# Designing a minibinder for a Paenibacillus acyl carrier protein

Target, acyl carrier protein from Paenibacillus: MTEEQVKEKLRAIISEAIEIDEFDDNDEFIRDLGVDSMMTIEIVSRIEKAFKVTIPENSLSEFRDLQHTSRAMSIILKQHELVK

Starting binder: SPNIALFDELFKDAKAKLKAKTAEDLKEQGVDDDDLIERVFEEVDEKQKEPAEEARVASASMNEDEIQLEIIKLLYDHLKLVRAAIAAN

Predicted starting complex, target first:
Amino acid sequence: MTEEQVKEKLRAIISEAIEIDEFDDNDEFIRDLGVDSMMTIEIVSRIEKAFKVTIPENSLSEFRDLQHTSRAMSIILKQHELVK
Amino acid sequence: SPNIALFDELFKDAKAKLKAKTAEDLKEQGVDDDDLIERVFEEVDEKQKEPAEEARVASASMNEDEIQLEIIKLLYDHLKLVRAAIAAN
Repeated sequence: MTEEQVKEKLRAIISEAIEIDEFDDNDEFIRDLGVDSMMTIEIVSRIEKAFKVTIPENSLSEFRDLQHTSRAMSIILKQHELVK
Repeated sequence: SPNIALFDELFKDAKAKLKAKTAEDLKEQGVDDDDLIERVFEEVDEKQKEPAEEARVASASMNEDEIQLEIIKLLYDHLKLVRAAIAAN
């Protein structure tokens, strides 16, 4: 998957989870979109299921907005592909 | 410190919500044993006691965003520990 394809799949997952149809790539989930800690855990779980990967705990600091989340997921997916 | 009080309030609230959601998910998956679920929560709370206290003390020098990130890390770890403990029983 390209990084743009990853971003759009993430946008769909996150949009459904937080019930906001549209948001900017740089809108911060917690600060700007009102996502709390519990909703963050739910979003991470949905992403793990959709992409069939485990997200490393040290990657959670990158999950602050869609742009950073997309970059982090692209790296995780490339690493998962190389291990196959 | 007011930052430590904020950590305490946010962590207590978020953990209560996480436990409620986790219990609901486990029961939906067929783990319908309230006593087991409660024992596992207590076991994981005990395992997480020291890391949670370290984060709590560190929160005195953190802003609200940093406090939220630390709480997210603790919740994610709590969830993983609960899943492992349930699988072991």

All structures and effects on binding described here are computed, and none has been tested by experiment.

## Helix 3 and the surface around target Ile41

Problem: What does D65L+L75H+L79K do on binder helix 3?

Solution: The modelled interface deteriorates, so the starting design remains the reference, the best design so far. Leu65 meets target Ile30, but gives up aspartate's salt bridge to target Arg31, along with an unfavorable proximity to Glu28. Leu75 rested against target Ser37 and Ile41, whereas histidine only grazes Ile41. Lys79 gains a hydrogen bond to target Ser45. The losses apparently outweigh the gains, though no single change can be blamed.

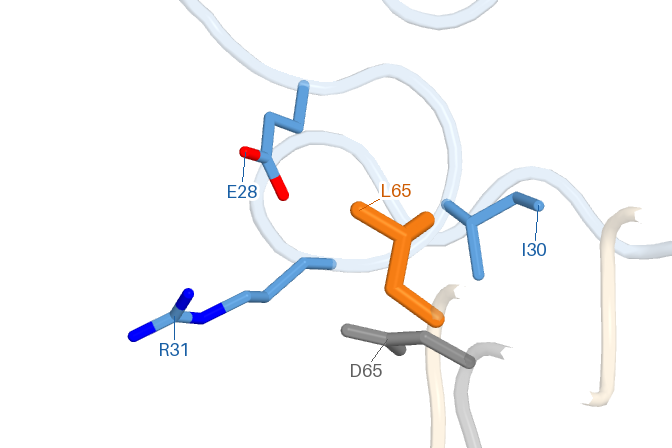
D65L beside target Glu28, Ile30 and Arg31, with the old side chain gray, the new one orange and target residues blue. These views use one predicted model apiece and draw its polar contacts as dashes; some don't hold up in repeat predictions, and the text doesn't count them.

Problem: How does L75V fare alone?

Solution: The calculation disfavors it. Valine keeps the contact with target Ile41 but loses Ser37. It is nonpolar like leucine, but probably too short to span both.

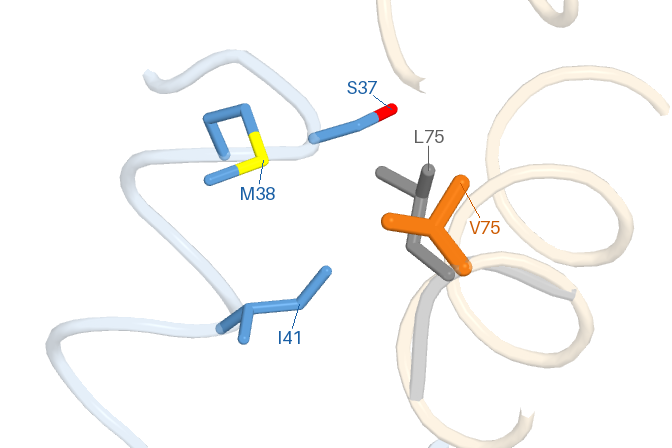
L75V with target Ser37, Met38 and Ile41.

Problem: What follows from I72Y, also on helix 3?

Solution: The modelled interface deteriorates. Ile72 lies against target Ser37 and Thr40. Tyrosine keeps these, reaches target Ile41, Val44 and Leu60, and hydrogen-bonds to the Leu60 backbone. Neighboring contacts rearrange, and binder Leu69 leaves target Ser61. The ring may disturb the helix's seating, but the contacts do not clearly explain the result.

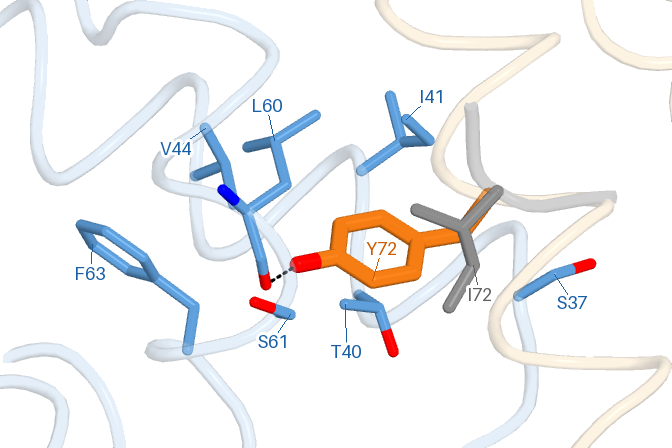
I72Y among target Ser37, Thr40, Ile41, Val44, Leu60, Ser61 and Phe63.

Problem: Does E42A, on binder helix 2, matter?

Solution: The calculation is essentially indifferent, and the change is not kept. Neither side chain makes steady contact with the target.

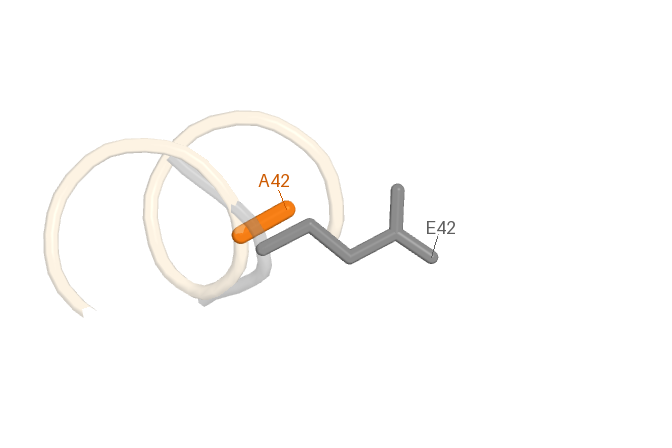
E42A, with no target residue close enough to draw.

## Helix 3 and its neighbors on helix 1

Problem: What happens with K73Y+Y76M+K80Y on helix 3?

Solution: This step is disfavored by the calculation. Tyr76 touches target Ile41, Val44, Glu57 and Leu60, and hydrogen-bonds to Glu48 and the backbone of loop residue Ile55. Methionine keeps the nonpolar contacts but loses those bonds. Tyr80 takes over the backbone bond, while Tyr73 finds no steady partner. The binder also shifts, separating its Leu18 from target Met38 and its Gln68 from target Ser37, so the cost may be spread widely.

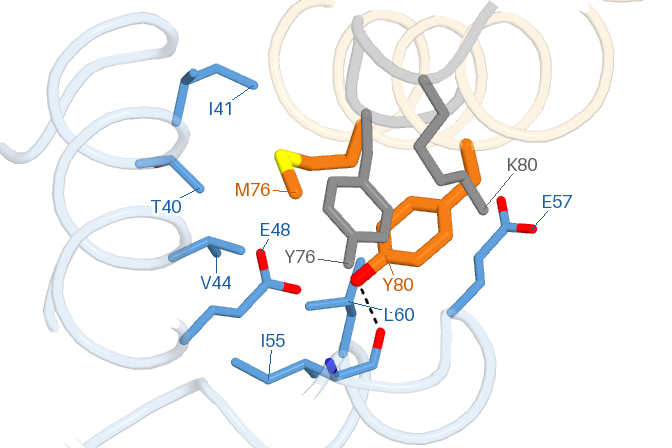
Y76M and K80Y with target Thr40, Ile41, Val44, Glu48, Ile55, Glu57 and Leu60.

Problem: How does L18W+L69H+L75Y, spanning helices 1 and 3, turn out?

Solution: The calculation strongly disfavors it and cannot place the binder reliably. In the reference, Leu18 meets target Met38, Leu69 meets target Ser61, and Leu75 meets target Ser37 and Ile41. Rings may fit these sites poorly, but their separate effects are unknown.

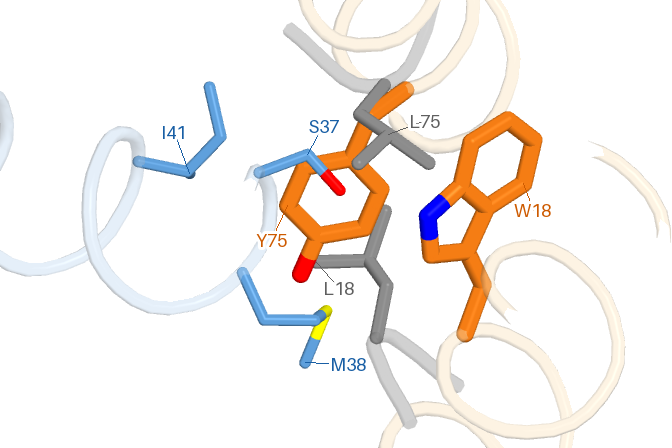
L75Y and L18W with target Ser37, Met38 and Ile41.

Problem: What is the effect of L75E?

Solution: The modelled interface deteriorates. Glutamate loses target Ser37 and only brushes Ile41, and binder Gln68 loses its hydrogen bond to Ser37. A charge is probably ill suited to covering isoleucine. Together with the earlier replacements, this suggests that both leucine's shape and its nonpolar character matter.

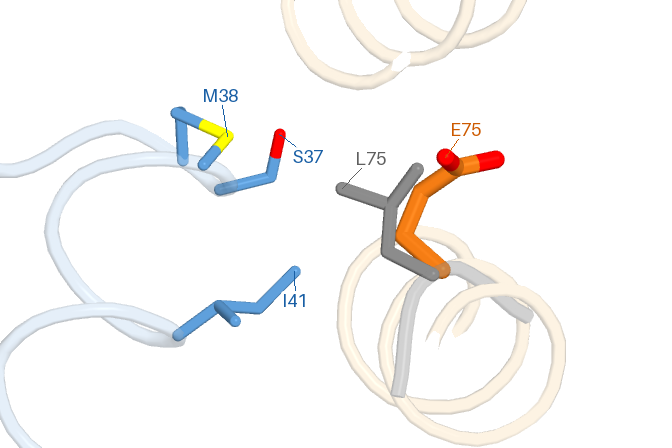
L75E near target Ser37, Met38 and Ile41.

Problem: What does K73R do on helix 3?

Solution: It is disfavored by the calculation. Lysine only skims target Glu57, while arginine forms a salt bridge with it. However, binder Leu69 loses target Ser61 and binder Leu75 loses target Ser37. The charge pair seems to come at the expense of packing along the helix.

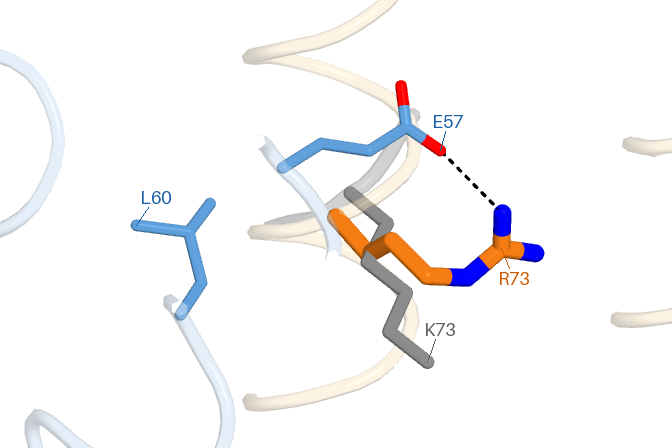
K73R with target Glu57 and Leu60.

Problem: How does helix 1 respond to E9K+K21R+Q29N?

Solution: The modelled interface is about as good as before, and the reference stays. Arg21 retains lysine's contact with target Met38 and adds a salt bridge to target Glu42, without evident benefit. Binder positions 9 and 29 have no steady target contact before or after.

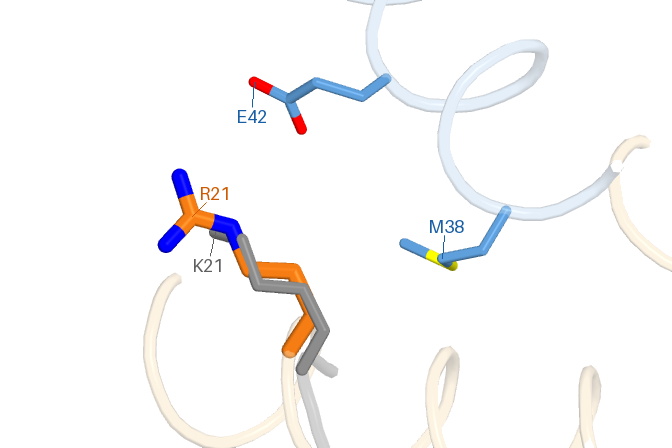
K21R with target Met38 and Glu42.

## Helix 3 from target Ile30 to Glu57

Problem: What comes of Q68N on helix 3?

Solution: The modelled interface improves, and this design becomes the reference. Glutamine hydrogen-bonded to target Ser37, whereas the shorter asparagine only lightly touches Ser37 and Ile30. Binder Asp65 also no longer sits near the like-charged target Glu28. A compact side chain may let the helix settle better, though the contacts offer only a partial explanation.

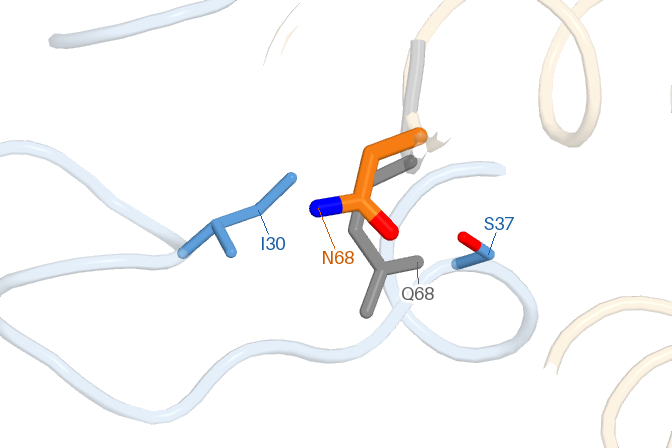
Q68N beside target Ile30 and Ser37.

Problem: With Asn68 in place, how does L69F+K73L+Y76F perform?

Solution: The calculation disfavors it heavily. Phe69 touches target Leu60 and Ser61 as leucine did, and Leu73 adds target Leu60 to lysine's contact with Glu57. Phe76 still covers target Ile41, Val44 and Leu60, but lacks the hydroxyl that bonded to Glu48 and the Ile55 backbone. That loss is a plausible cause, although this step does not isolate it.

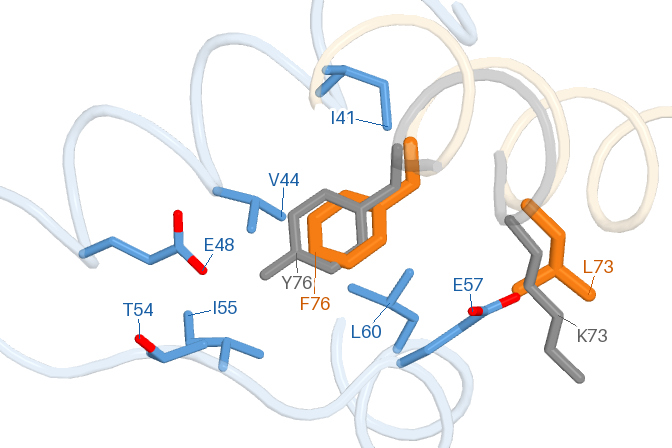
Y76F and K73L with target Ile41, Val44, Glu48, Thr54, Ile55, Glu57 and Leu60.

Problem: What about V40T, on binder helix 2?

Solution: The calculation shows no clear preference, so valine stays. Threonine is similar in shape, and neither residue steadily touches the target.

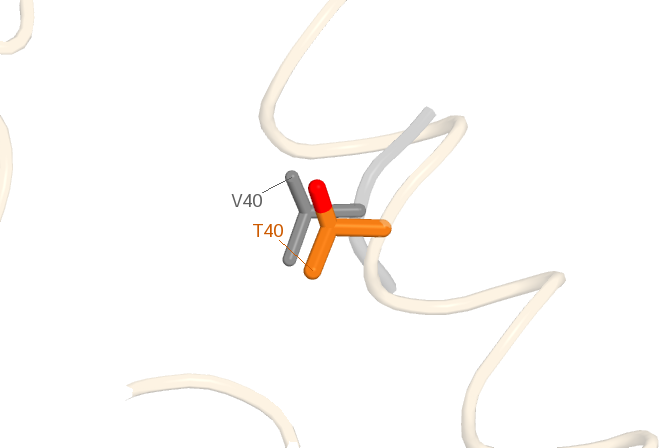
V40T, with no target residue near enough to show.

Problem: What does I71D+K73Y+Y76H bring to helix 3?

Solution: The modelled interface deteriorates sharply. Asp71 hydrogen-bonds to target Ser37, which isoleucine hardly reached, and Tyr73 lies against target Glu57 and Leu60. His76 keeps target Ile41 and Leu60, but loses Val44 and tyrosine's hydrogen bonds. Binder Leu69 also loses target Leu60. Histidine is probably too short to stand in for tyrosine, though the other changes may contribute.

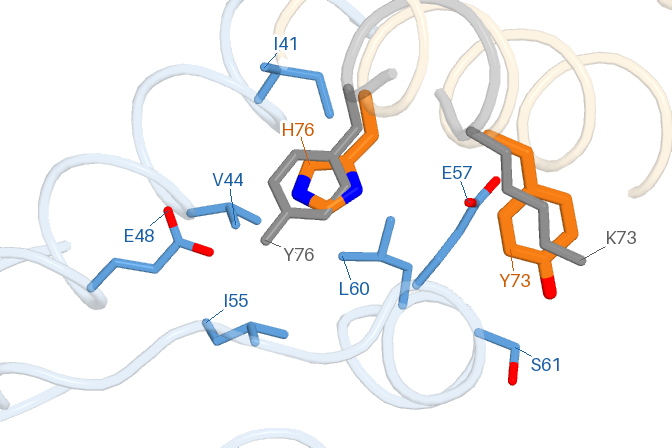
Y76H and K73Y with target Ile41, Val44, Glu48, Ile55, Glu57, Leu60 and Ser61.

Problem: How does E9R+Q29E+D77R, on helices 1 and 3, compare?

Solution: It is favored by the calculation, and all three changes enter the new reference. Asp77 has no steady partner in the previous reference, and in the starting design it lay near the like-charged target Glu57. Arginine rests against Glu57 and forms a salt bridge. Binder positions 9 and 29 still make no steady contact, so Arg77 is the likeliest contributor, although it is not tested alone.

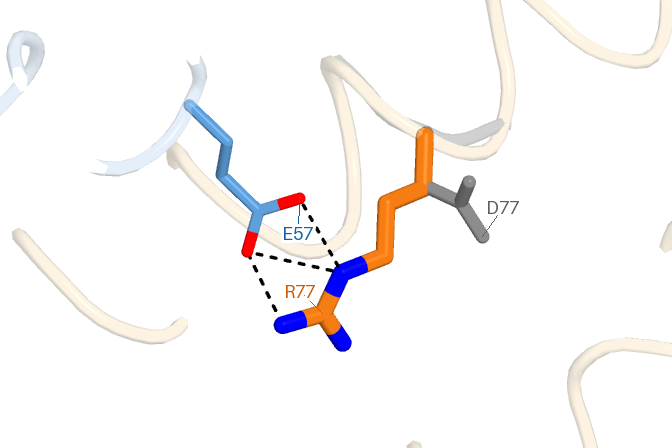
D77R with target Glu57.

Problem: What happens when N68W is made in this reference?

Solution: The modelled interface deteriorates greatly. Asn68 now sits against target Ile30, and tryptophan extends that contact to Asp36 and Ser37. Since asparagine also outperforms glutamine, the site seems to have little room for bulk.

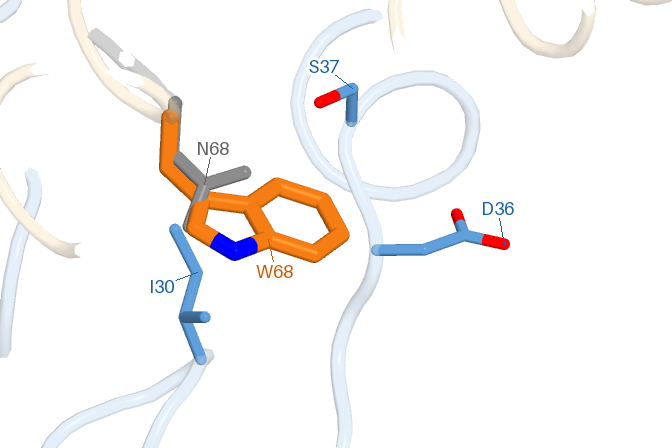
N68W with target Ile30, Asp36 and Ser37.

## The rim and the positions beyond it

Problem: What is the result of R9E+A52V+R77Q, one change on each helix?

Solution: The calculation rates it about level with the reference, which is retained. Gln77 stays against target Glu57, with a hydrogen bond replacing the salt bridge. Binder positions 9 and 52 make no steady contact. A long hydrogen-bond donor therefore seems sufficient at 77, even without a positive charge.

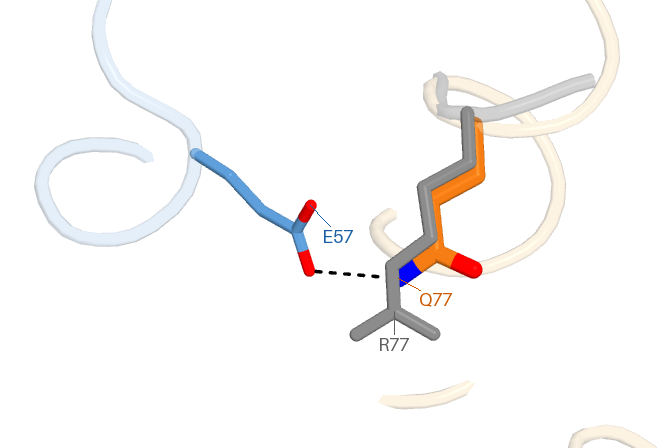
R77Q with target Glu57.

Problem: How does K17R+R77H+L79F fare across helices 1 and 3?

Solution: It is strongly disfavored by the calculation. Like lysine, Arg17 pairs with target Asp36 and touches Met38. His77 loses the salt bridge and scarcely reaches target Glu57, while Phe79 presses on target Ile41, which leucine only grazed. The weakened Glu57 contact or crowding by Phe79 could be responsible, but the contacts leave the size of the drop unexplained.

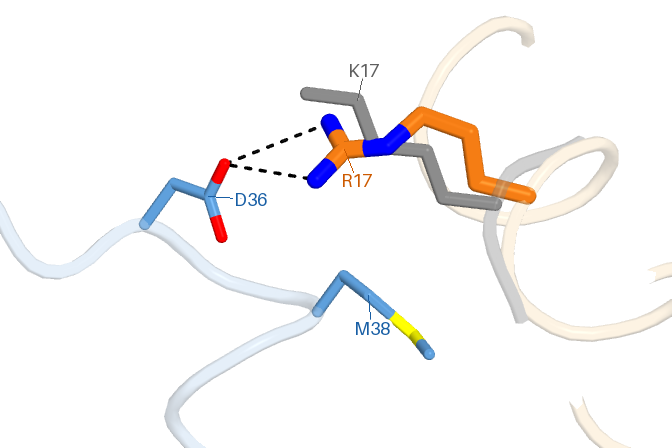
K17R with target Asp36 and Met38.

Problem: What does S61A do on binder helix 2?

Solution: The modelled interface is effectively unchanged, and serine stays. Neither side chain has a steady partner on the target.

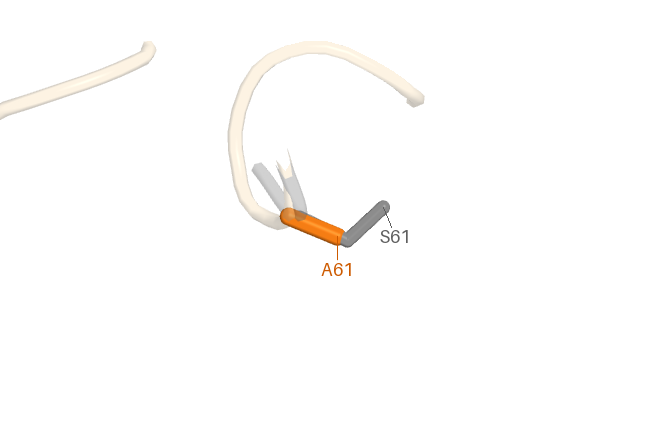
S61A, with no target residue within drawing range.

## The whole interface

The best design carries E9R+Q29E+Q68N+D77R. The calculation favors it over the starting design by a wide margin and places it confidently on the target.

Final binder: SPNIALFDRLFKDAKAKLKAKTAEDLKEEGVDDDDLIERVFEEVDEKQKEPAEEARVASASMNEDEINLEIIKLLYRHLKLVRAAIAAN

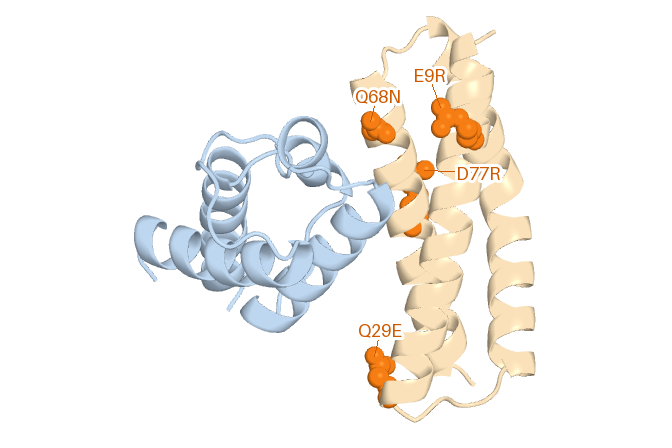
The final complex, with the target pale blue, the binder pale orange and side chains that differ from the start as orange spheres.

The predictions favor an interface carried by binder helix 3. Tyr76 appears central, with its ring against target Ile41, Val44 and Leu60 and its hydroxyl bonded to Glu48 and the Ile55 backbone. Every design replacing it fares worse, though each contains other changes. Medium-sized aliphatic residues suit the neighboring sites: Leu75 over target Ser37 and Ile41, Ile72 against target Ser37 and Thr40, and, less directly tested, Leu69 against target Leu60 and Ser61.

At the edges, the predictions favor compact Asn68 beside target Ile30, and a long donor at 77, arginine or glutamine, facing target Glu57. Binder Lys17, Leu18 and Lys21 on helix 1 cover target Met38. The lysines also pair with target Asp36 and Glu42 respectively, and binder Lys80 pairs with target Glu48.

The calculations argue against bulky rings at 68 or 72, a shorter or charged residue at 75, arginine at 73, and giving up the hydrogen bonds of Tyr76. The isolated changes on helix 2 make little predicted difference, and added contacts seem to offer little when they disturb the existing fit of helix 3.